The target is phosphohistidine phosphatase from Bartonella.

Target sequence: MTSSPQNLIALMRHGEAVATAKTVKDFDRPLSEKGLLEAKEIGEILIQKNFRPSTVLCSPALRTRQMLGALHLDSNIKPEFVKLLYHGSGKDYVSVIISALPKSLPLLIIGHNPSISTAINKLCNSTEIELPRPLILGTANLALLEFSSIPVYQSTGFYDQLSGRGHLVSILKP

Starting binder sequence: GPLKKQEYYLEKIENGEVEDAEEFRSAVFRYIVYMMDNVLEQIKDEEERIEFFEAMENFNEKIEELIEKYKEKQKKKSQ

Structure prediction before any mutation:
Amino acid sequence: MTSSPQNLIALMRHGEAVATAKTVKDFDRPLSEKGLLEAKEIGEILIQKNFRPSTVLCSPALRTRQMLGALHLDSNIKPEFVKLLYHGSGKDYVSVIISALPKSLPLLIIGHNPSISTAINKLCNSTEIELPRPLILGTANLALLEFSSIPVYQSTGFYDQLSGRGHLVSILKP
Amino acid sequence: GPLKKQEYYLEKIENGEVEDAEEFRSAVFRYIVYMMDNVLEQIKDEEERIEFFEAMENFNEKIEELIEKYKEKQKKKSQ
């Protein structure tokens, strides 16, 4: 059985959004012009590095949907929109990822700080990140994590079998 | 409460009382993580969860802005 480099989980923060305003619901806050450019730039880097996710989970907020659209992923990839990636905690992000494990890898998660950065720190092996400071993603940054094995689903429910076991391959920045 | 803690961090950076920008950023982030992991989890109402998330995201964005301004000031002093 050959080990596949496809045991990859990528976590991406959306690009810069327009400032909050009383007249715009947070869910509907779009990417700024700078944020759209950031999204295009990171998308070009993904192409250059031949990163091709098989599964995409995205927050349903406008800014994350715009981020996804600007990446120009293969049209046969069918993204799933997950409400918990909008307002969930880092723990919720890890739970969403674990629930997605039966799906094809590589997995791409598109979401929001602070929780997406929290999830990265929970997933990474402590020897792979710089202590004592947590990893904090900038806008449109992507953390690429590799796992030596992907746990099988347990019939009694999902167990956190990923936390502390990820190897941080790189942080991609626009 | 949580507003007092946010005000404390904002005042500290705005008043130039921060000695190490990276350690300050880490401390604020750990506070935000605590709030999202422990307080958000206690909120059952979806609208309230969204309001809480928005407050934490806005605070994080404000801190990111202030840290950039602080770093720019330090570069000017060293030139």

All structures and binding effects described here are computational predictions, not experimental measurements.

## Variant 1: positions 25 and 26

With p.Arg25Gln and p.Ser26Asp in helix 2, the binder ranks worse than the starting design, our first baseline. Gln25 lies against target Ile136, as arginine did. Asp26 keeps serine's contact with target Arg133 and adds Pro134, but forms no salt bridge, while binder Asp20 loses its own to Arg133. An acid placed beside an arginine does not necessarily pair with it.

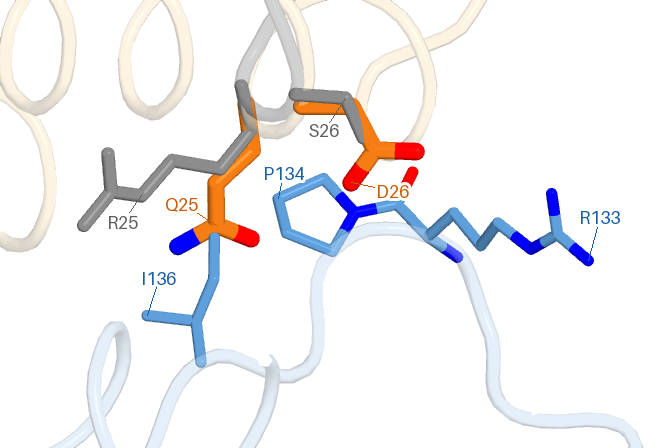
Mutations p.Arg25Gln and p.Ser26Asp near target Arg133, Pro134 and Ile136, with old side chains gray, new ones orange and target residues blue. These views use one predicted model apiece and draw its polar contacts as dashes; the description keeps to bonds found in a majority of the models.

## Variant 2: positions 25 and 57

Combining p.Arg25Ser with p.Glu57Thr, in helix 3, gives an expected weaker binder. The short Ser25 only grazes target Ile136. Glu57 forms salt bridges with target Arg29 and Arg63, whereas neutral threonine hardly reaches them. Either loss could explain the result, and removing an acid from near target Asp26 evidently does not compensate.

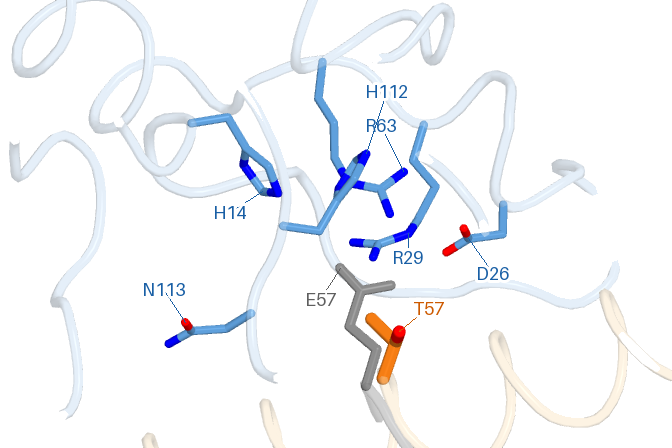
Mutation p.Glu57Thr among target Asp26, Arg29, Arg63 and Asn113.

## Variant 3: positions 26 and 53

The pair p.Ser26Tyr and p.Phe53Tyr ranks far worse. Tyr26 gives up serine's contact with target Arg133 and finds no stable replacement. In helix 3, Phe53 rests against target Tyr86, His87 and His112; tyrosine loses His87 but hydrogen-bonds to Arg63 and His112. Binder Asp20, Val33 and Met36 also lose contacts, suggesting that the added bulk disturbs the wider fit.

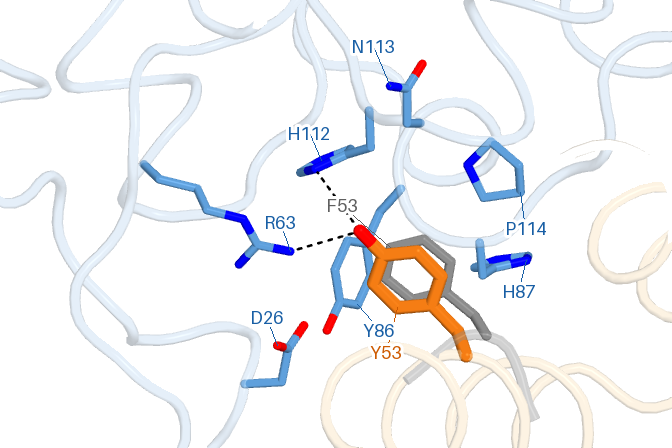
Mutation p.Phe53Tyr with target Arg63, Tyr86, His87 and His112.

## Variant 4: positions 29 and 58

A much weaker binder is expected from p.Phe29Leu with p.Asn58Gln. The ring of Phe29, in helix 2, spans target Pro114, Ser117, Pro134 and Ile136, but leucine retains only Pro134 and Ile136. In helix 3, Gln58 meets target Thr20 just as asparagine does. The likelier cause is therefore leucine, which is hydrophobic but covers less of this largely nonpolar patch.

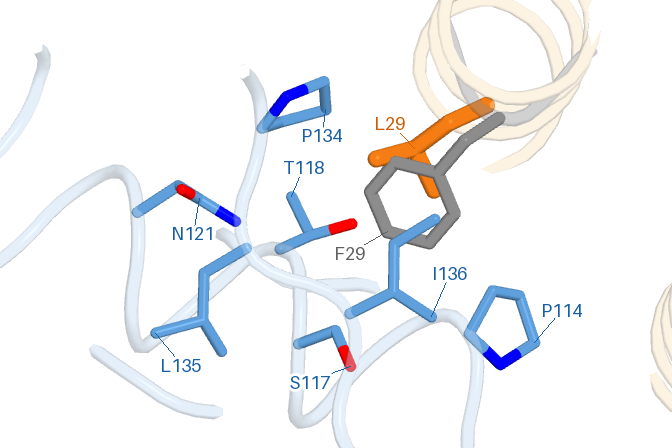
Mutation p.Phe29Leu beside target Pro114, Ser117, Pro134 and Ile136.

## Variant 5: positions 23 and 25

Introducing p.Glu23Leu and p.Arg25Ala into helix 2 makes the design rank worse. Glu23 only brushes target Arg133, and leucine has no lasting partner. Ala25 no longer reaches target Ile136. Binder Arg30, Val33 and Asp37 gain contacts, but Asp20 and Ser26 release target Arg133, and Phe29 leaves Pro114. The helix seems to settle less favorably.

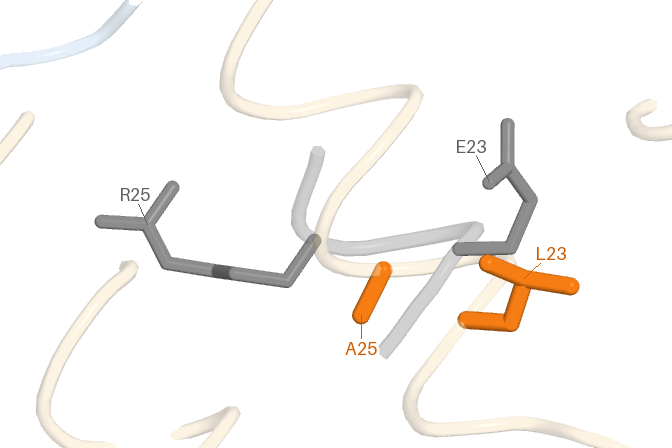
Mutations p.Glu23Leu and p.Arg25Ala, with the old binder overlaid on the new pose and no target residue near enough to draw.

## Variant 6: positions 25 and 54

The variant carrying p.Arg25Ile and p.Glu54Lys ranks far below the baseline. Isoleucine loses target Ile136, perhaps because it lacks arginine's reach. In helix 3, Glu54 sits near the like-charged target Asp26, so lysine might seem attractive, yet it touches Asp26 without forming a salt bridge. Binder Phe29 also slips off target Pro114 and Ser117, a loss that new contacts from Arg30 and Val33 apparently cannot offset.

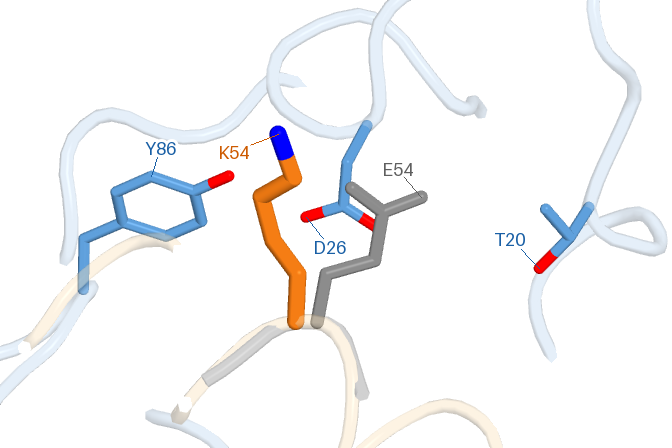
Mutation p.Glu54Lys near target Thr20, Asp26 and Tyr86.

## Variant 7: positions 23 and 40

With p.Glu23Lys and p.Leu40Asp, both in helix 2, the design is expected to be a stronger binder. Both mutations enter the baseline.

The mutated residues' own contacts do not explain the gain. Lys23 grazes target Arg133 as glutamate did, and Asp40 abandons leucine's contacts with target Gly88 and Ser89. However, binder Phe53 moves from target Tyr86 and His112 onto that vacated surface, keeping His87, while binder Glu54 picks up Tyr86. This rearrangement may be the benefit, and it comes despite the loss of the salt bridge from binder Asp20 to target Arg133.

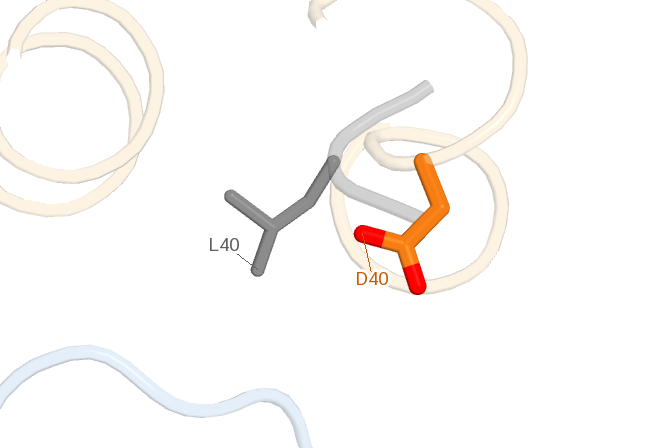
Mutations p.Glu23Lys and p.Leu40Asp are modelled with the old binder overlaid on the new pose, in a view of p.Leu40Asp with no target residue near enough to draw.

## Variant 8: positions 25 and 57

Against the new baseline, p.Arg25Gln with p.Glu57Asp ranks worse. Gln25 preserves the contact with target Ile136, though binder Ser26 loses Pro134. Glu57 now hydrogen-bonds to target His14 and His112 and forms a salt bridge with Arg63. Aspartate keeps the bridge but loses both histidines. Being one methylene shorter, it plausibly supplies the charge without the necessary reach.

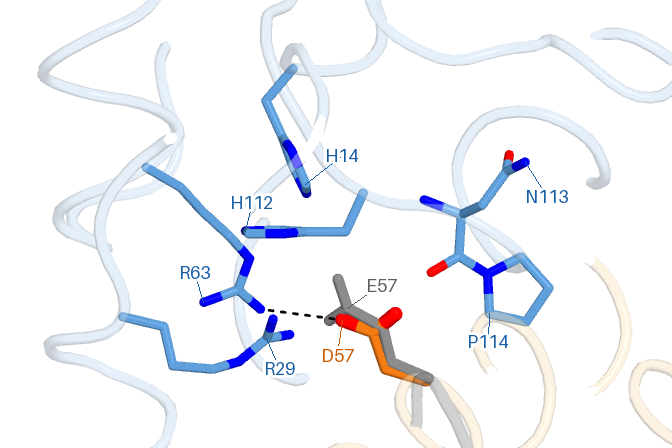
Mutation p.Glu57Asp with target His14, Arg63 and His112.

## Variant 9: positions 53 and 64

Two mutations in helix 3, p.Phe53Pro and p.Glu64Asp, yield a design that ranks far worse. No reliable pose emerges, so the new contacts are unknown. In the baseline, Phe53 covers target His87, Gly88 and Ser89, and Glu64 pairs with target Arg13. Proline removes the aromatic ring and tends to break helices, making it the main suspect, although shortening the acid may contribute.

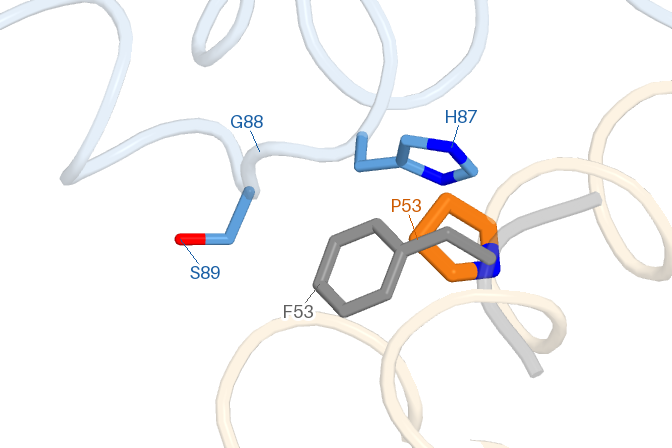
Mutation p.Phe53Pro with target His87, Gly88 and Ser89.

## Variant 10: positions 53 and 54

Here p.Phe53Tyr accompanies p.Glu54Asp, and the expected result is a weaker binder. Tyr53 covers the same target residues as phenylalanine, gaining no hydrogen bond for its hydroxyl. Asp54 remains near the negative target Asp26 but loses glutamate's packing and hydrogen bond with Tyr86. The shorter acid thus seems to keep the repulsion while giving up its compensation.

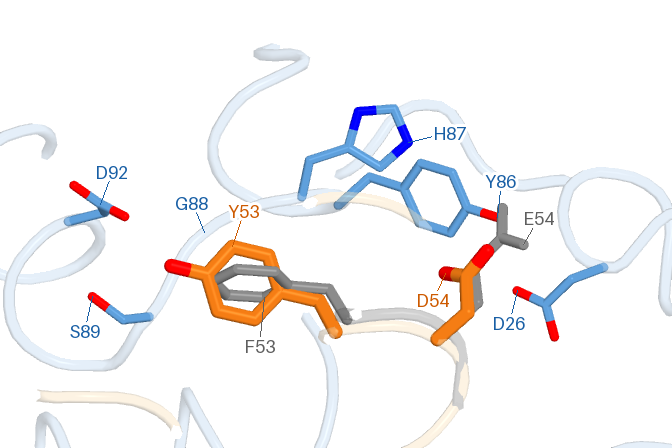
Mutations p.Phe53Tyr and p.Glu54Asp near target Asp26, Tyr86, His87, Gly88 and Ser89.

## Variant 11: positions 37 and 60

The ranking stays about the same with p.Asp37Glu and p.Asn60Ser. In helix 2, Glu37 retains aspartate's contact with target Lys91 and salt bridge to Lys122, adding hydrogen bonds to the backbone at Gly90 and Lys91. In helix 3, Ser60 largely loses asparagine's contact with target Pro114. The effects may cancel, or both may be small. Neither mutation is carried forward.

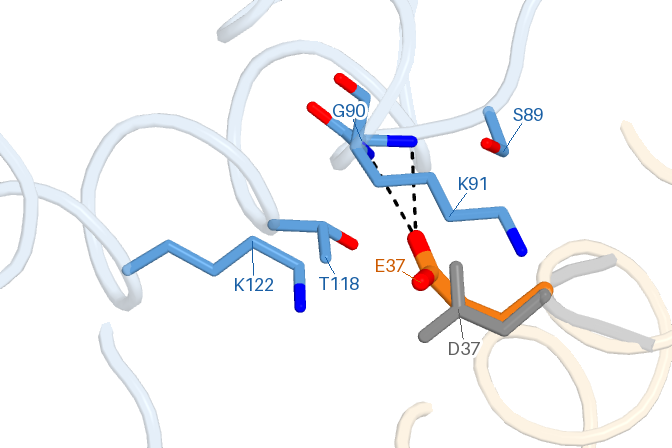
Mutation p.Asp37Glu beside target Gly90, Lys91 and Lys122.

## Variant 12: positions 37 and 57

Together, p.Asp37Tyr and p.Glu57Leu are expected to make a much weaker binder. Tyr37 holds neither target Lys91 nor Lys122. Leu57 merely skims the polar site around target Arg63 and His112, where its hydrocarbon side chain can supply neither a salt bridge nor a hydrogen bond. Losing charge pairing on both helices at once probably accounts for the large drop.

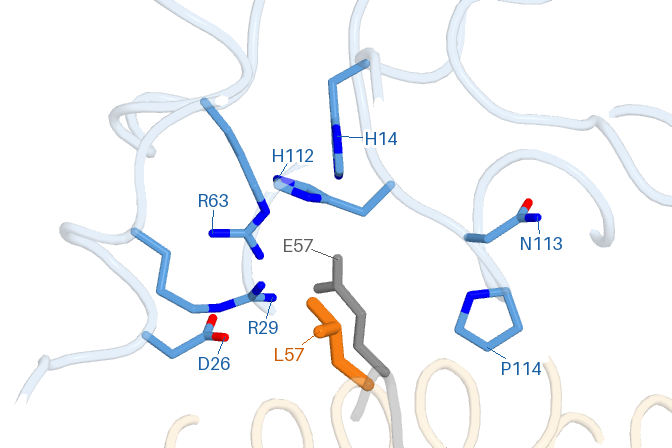
Mutation p.Glu57Leu among target His14, Asp26, Arg63, His112 and Asn113.

## Variant 13: positions 32 and 58

The combination of p.Ile32Ala and p.Asn58Gln ranks better, and both mutations join the baseline. In helix 2, alanine still contacts target Pro114, so isoleucine's bulk appears dispensable. Gln58 stays against target Thr20 but exchanges asparagine's hydrogen bond to that residue for one to target Asp26. A neutral donor suits an acid that otherwise faces binder glutamates.

Neither mutation is tested alone, so the credit is unresolved. The presence of Gln58 here does strengthen the suspicion that Leu29 caused the drop in variant 4.

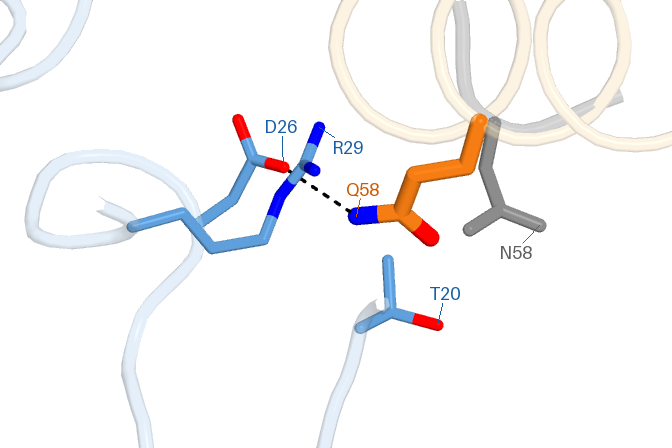
Mutation p.Asn58Gln with target Thr20, Asp26 and Arg29.

## Variant 14: positions 18 and 60

Adding p.Val18Pro and p.Asn60Asp produces a design that ranks worse than the updated baseline. Position 18 lies in a loop and makes no consistent target contact with either residue. Asp60 keeps target Pro114 and gains a hydrogen bond to Asn113. Elsewhere, binder Met56 gains target Pro114 while Asp37 loses its packing against Lys91. These contacts offer no clear explanation; proline may constrain the loop unfavorably.

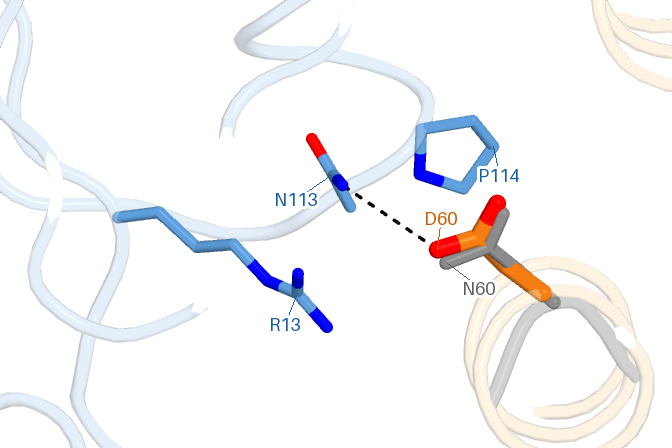
Mutation p.Asn60Asp near target Arg13, Asn113 and Pro114.

## Variant 15: positions 9 and 26

Expected binding is essentially unchanged by p.Tyr9Phe with p.Ser26Glu. Position 9, in helix 1, stays clear of the target. Glu26 keeps serine's contact with target Pro134 and also reaches Arg133, but, like aspartate in variant 1, forms no salt bridge. An acid can evidently be accommodated here without obvious benefit, and the baseline stands.

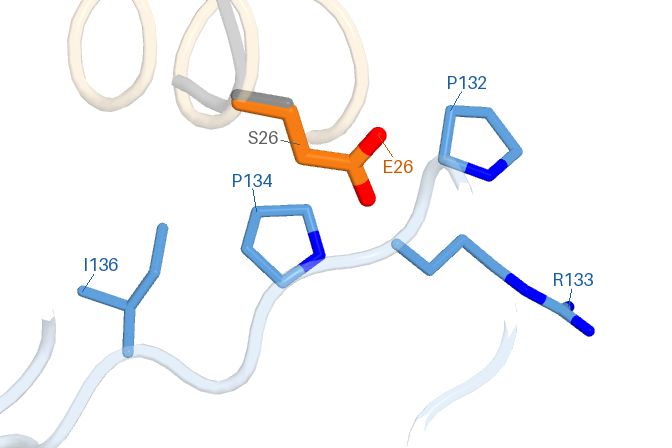
Mutation p.Ser26Glu beside target Arg133 and Pro134.

## Variant 16: positions 29 and 49

With p.Phe29Tyr and p.Arg49Thr, the design ranks far worse. Tyr29 hydrogen-bonds to target Thr118 and Asn121 but loses phenylalanine's packing against Ser117 and Thr118. In helix 3, Arg49 hydrogen-bonds to target His87 and forms a salt bridge with Asp92; short, neutral threonine does neither. Binder Ser26, Ala32 and Asp37 shed contacts too. Both mutations plausibly carry a cost that the new hydrogen bonds cannot repay.

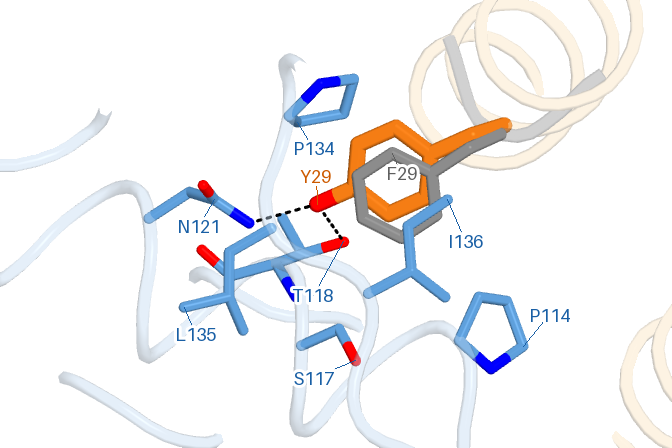
Mutation p.Phe29Tyr with target Pro114, Ser117, Thr118, Asn121, Pro134 and Ile136.

## Variant 17: positions 49 and 53

Pairing p.Arg49Trp with p.Phe53Tyr gives a design expected to be a far weaker binder. Its pose is too uncertain to assign contacts. Tryptophan cannot reproduce arginine's salt bridge to target Asp92, and two bulky rings one helical turn apart may crowd the target loop from His87 to Ser89, where Phe53 normally rests.

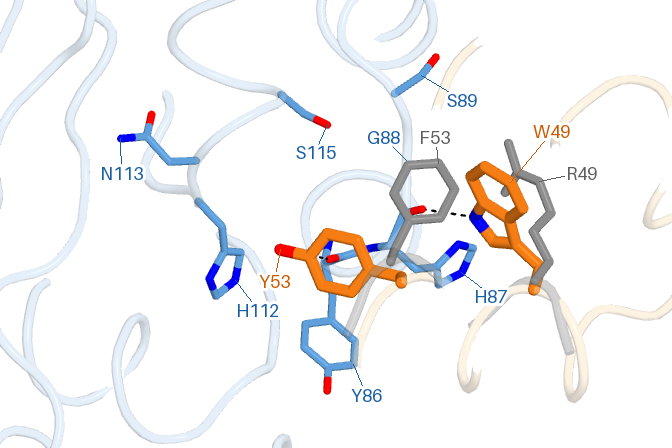
Mutations p.Arg49Trp and p.Phe53Tyr near target Tyr86, His87, Gly88 and Ser89.

## What the target wants from a binder

The best design is variant 13, which carries p.Glu23Lys, p.Ile32Ala, p.Leu40Asp and p.Asn58Gln. It ranks far better than the start, and its interface is predicted with confidence.

Final binder sequence: GPLKKQEYYLEKIENGEVEDAEKFRSAVFRYAVYMMDNVDEQIKDEEERIEFFEAMEQFNEKIEELIEKYKEKQKKKSQ

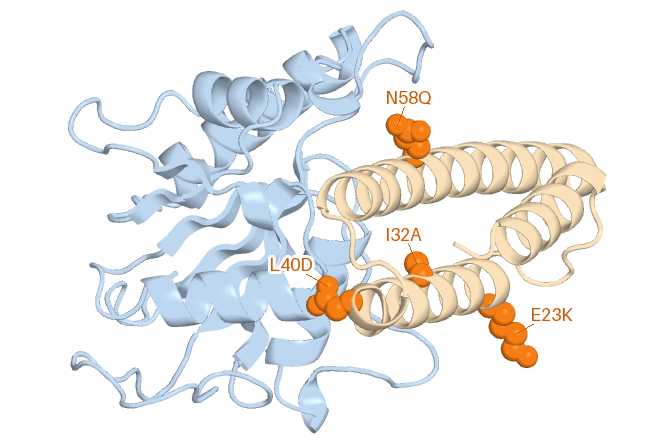
The final complex, with the target pale blue, the binder pale orange and side chains that differ from the start as orange spheres.

Because mutations come in pairs, preferences at single positions remain inferences. The predictions favor phenylalanine at two binder positions: 29, over target Pro114, Ser117, Thr118, Pro134 and Ile136, and 53, against the target loop from His87 to Ser89. Binder Val33 and Met36 add nonpolar packing, and a small alanine suffices at 32. Every variant replacing Arg25, which rests on target Ile136, ranks lower.

Around this packing, the predictions favor charged side chains with enough reach. Binder Glu57 engages target His14, Arg63 and His112, Glu54 engages Tyr86, and Arg49 engages His87 and Asp92. Position 37 suits either acid opposite target Lys122. Binder Glu61 and Glu64 pair with target Arg29 and Arg13, while Gln58 offers a neutral partner to target Asp26. Lys23 and Asp40 are favored as a pair, apparently through indirect effects.

The predictions argue against tyrosine in place of either phenylalanine, leucine at 29, proline within helix 3, shorter acids at 54 or 57, and neutral replacements at 37, 49 or 57. They favor preserving these packing and charge interactions over adding hydrogen bonds at their expense.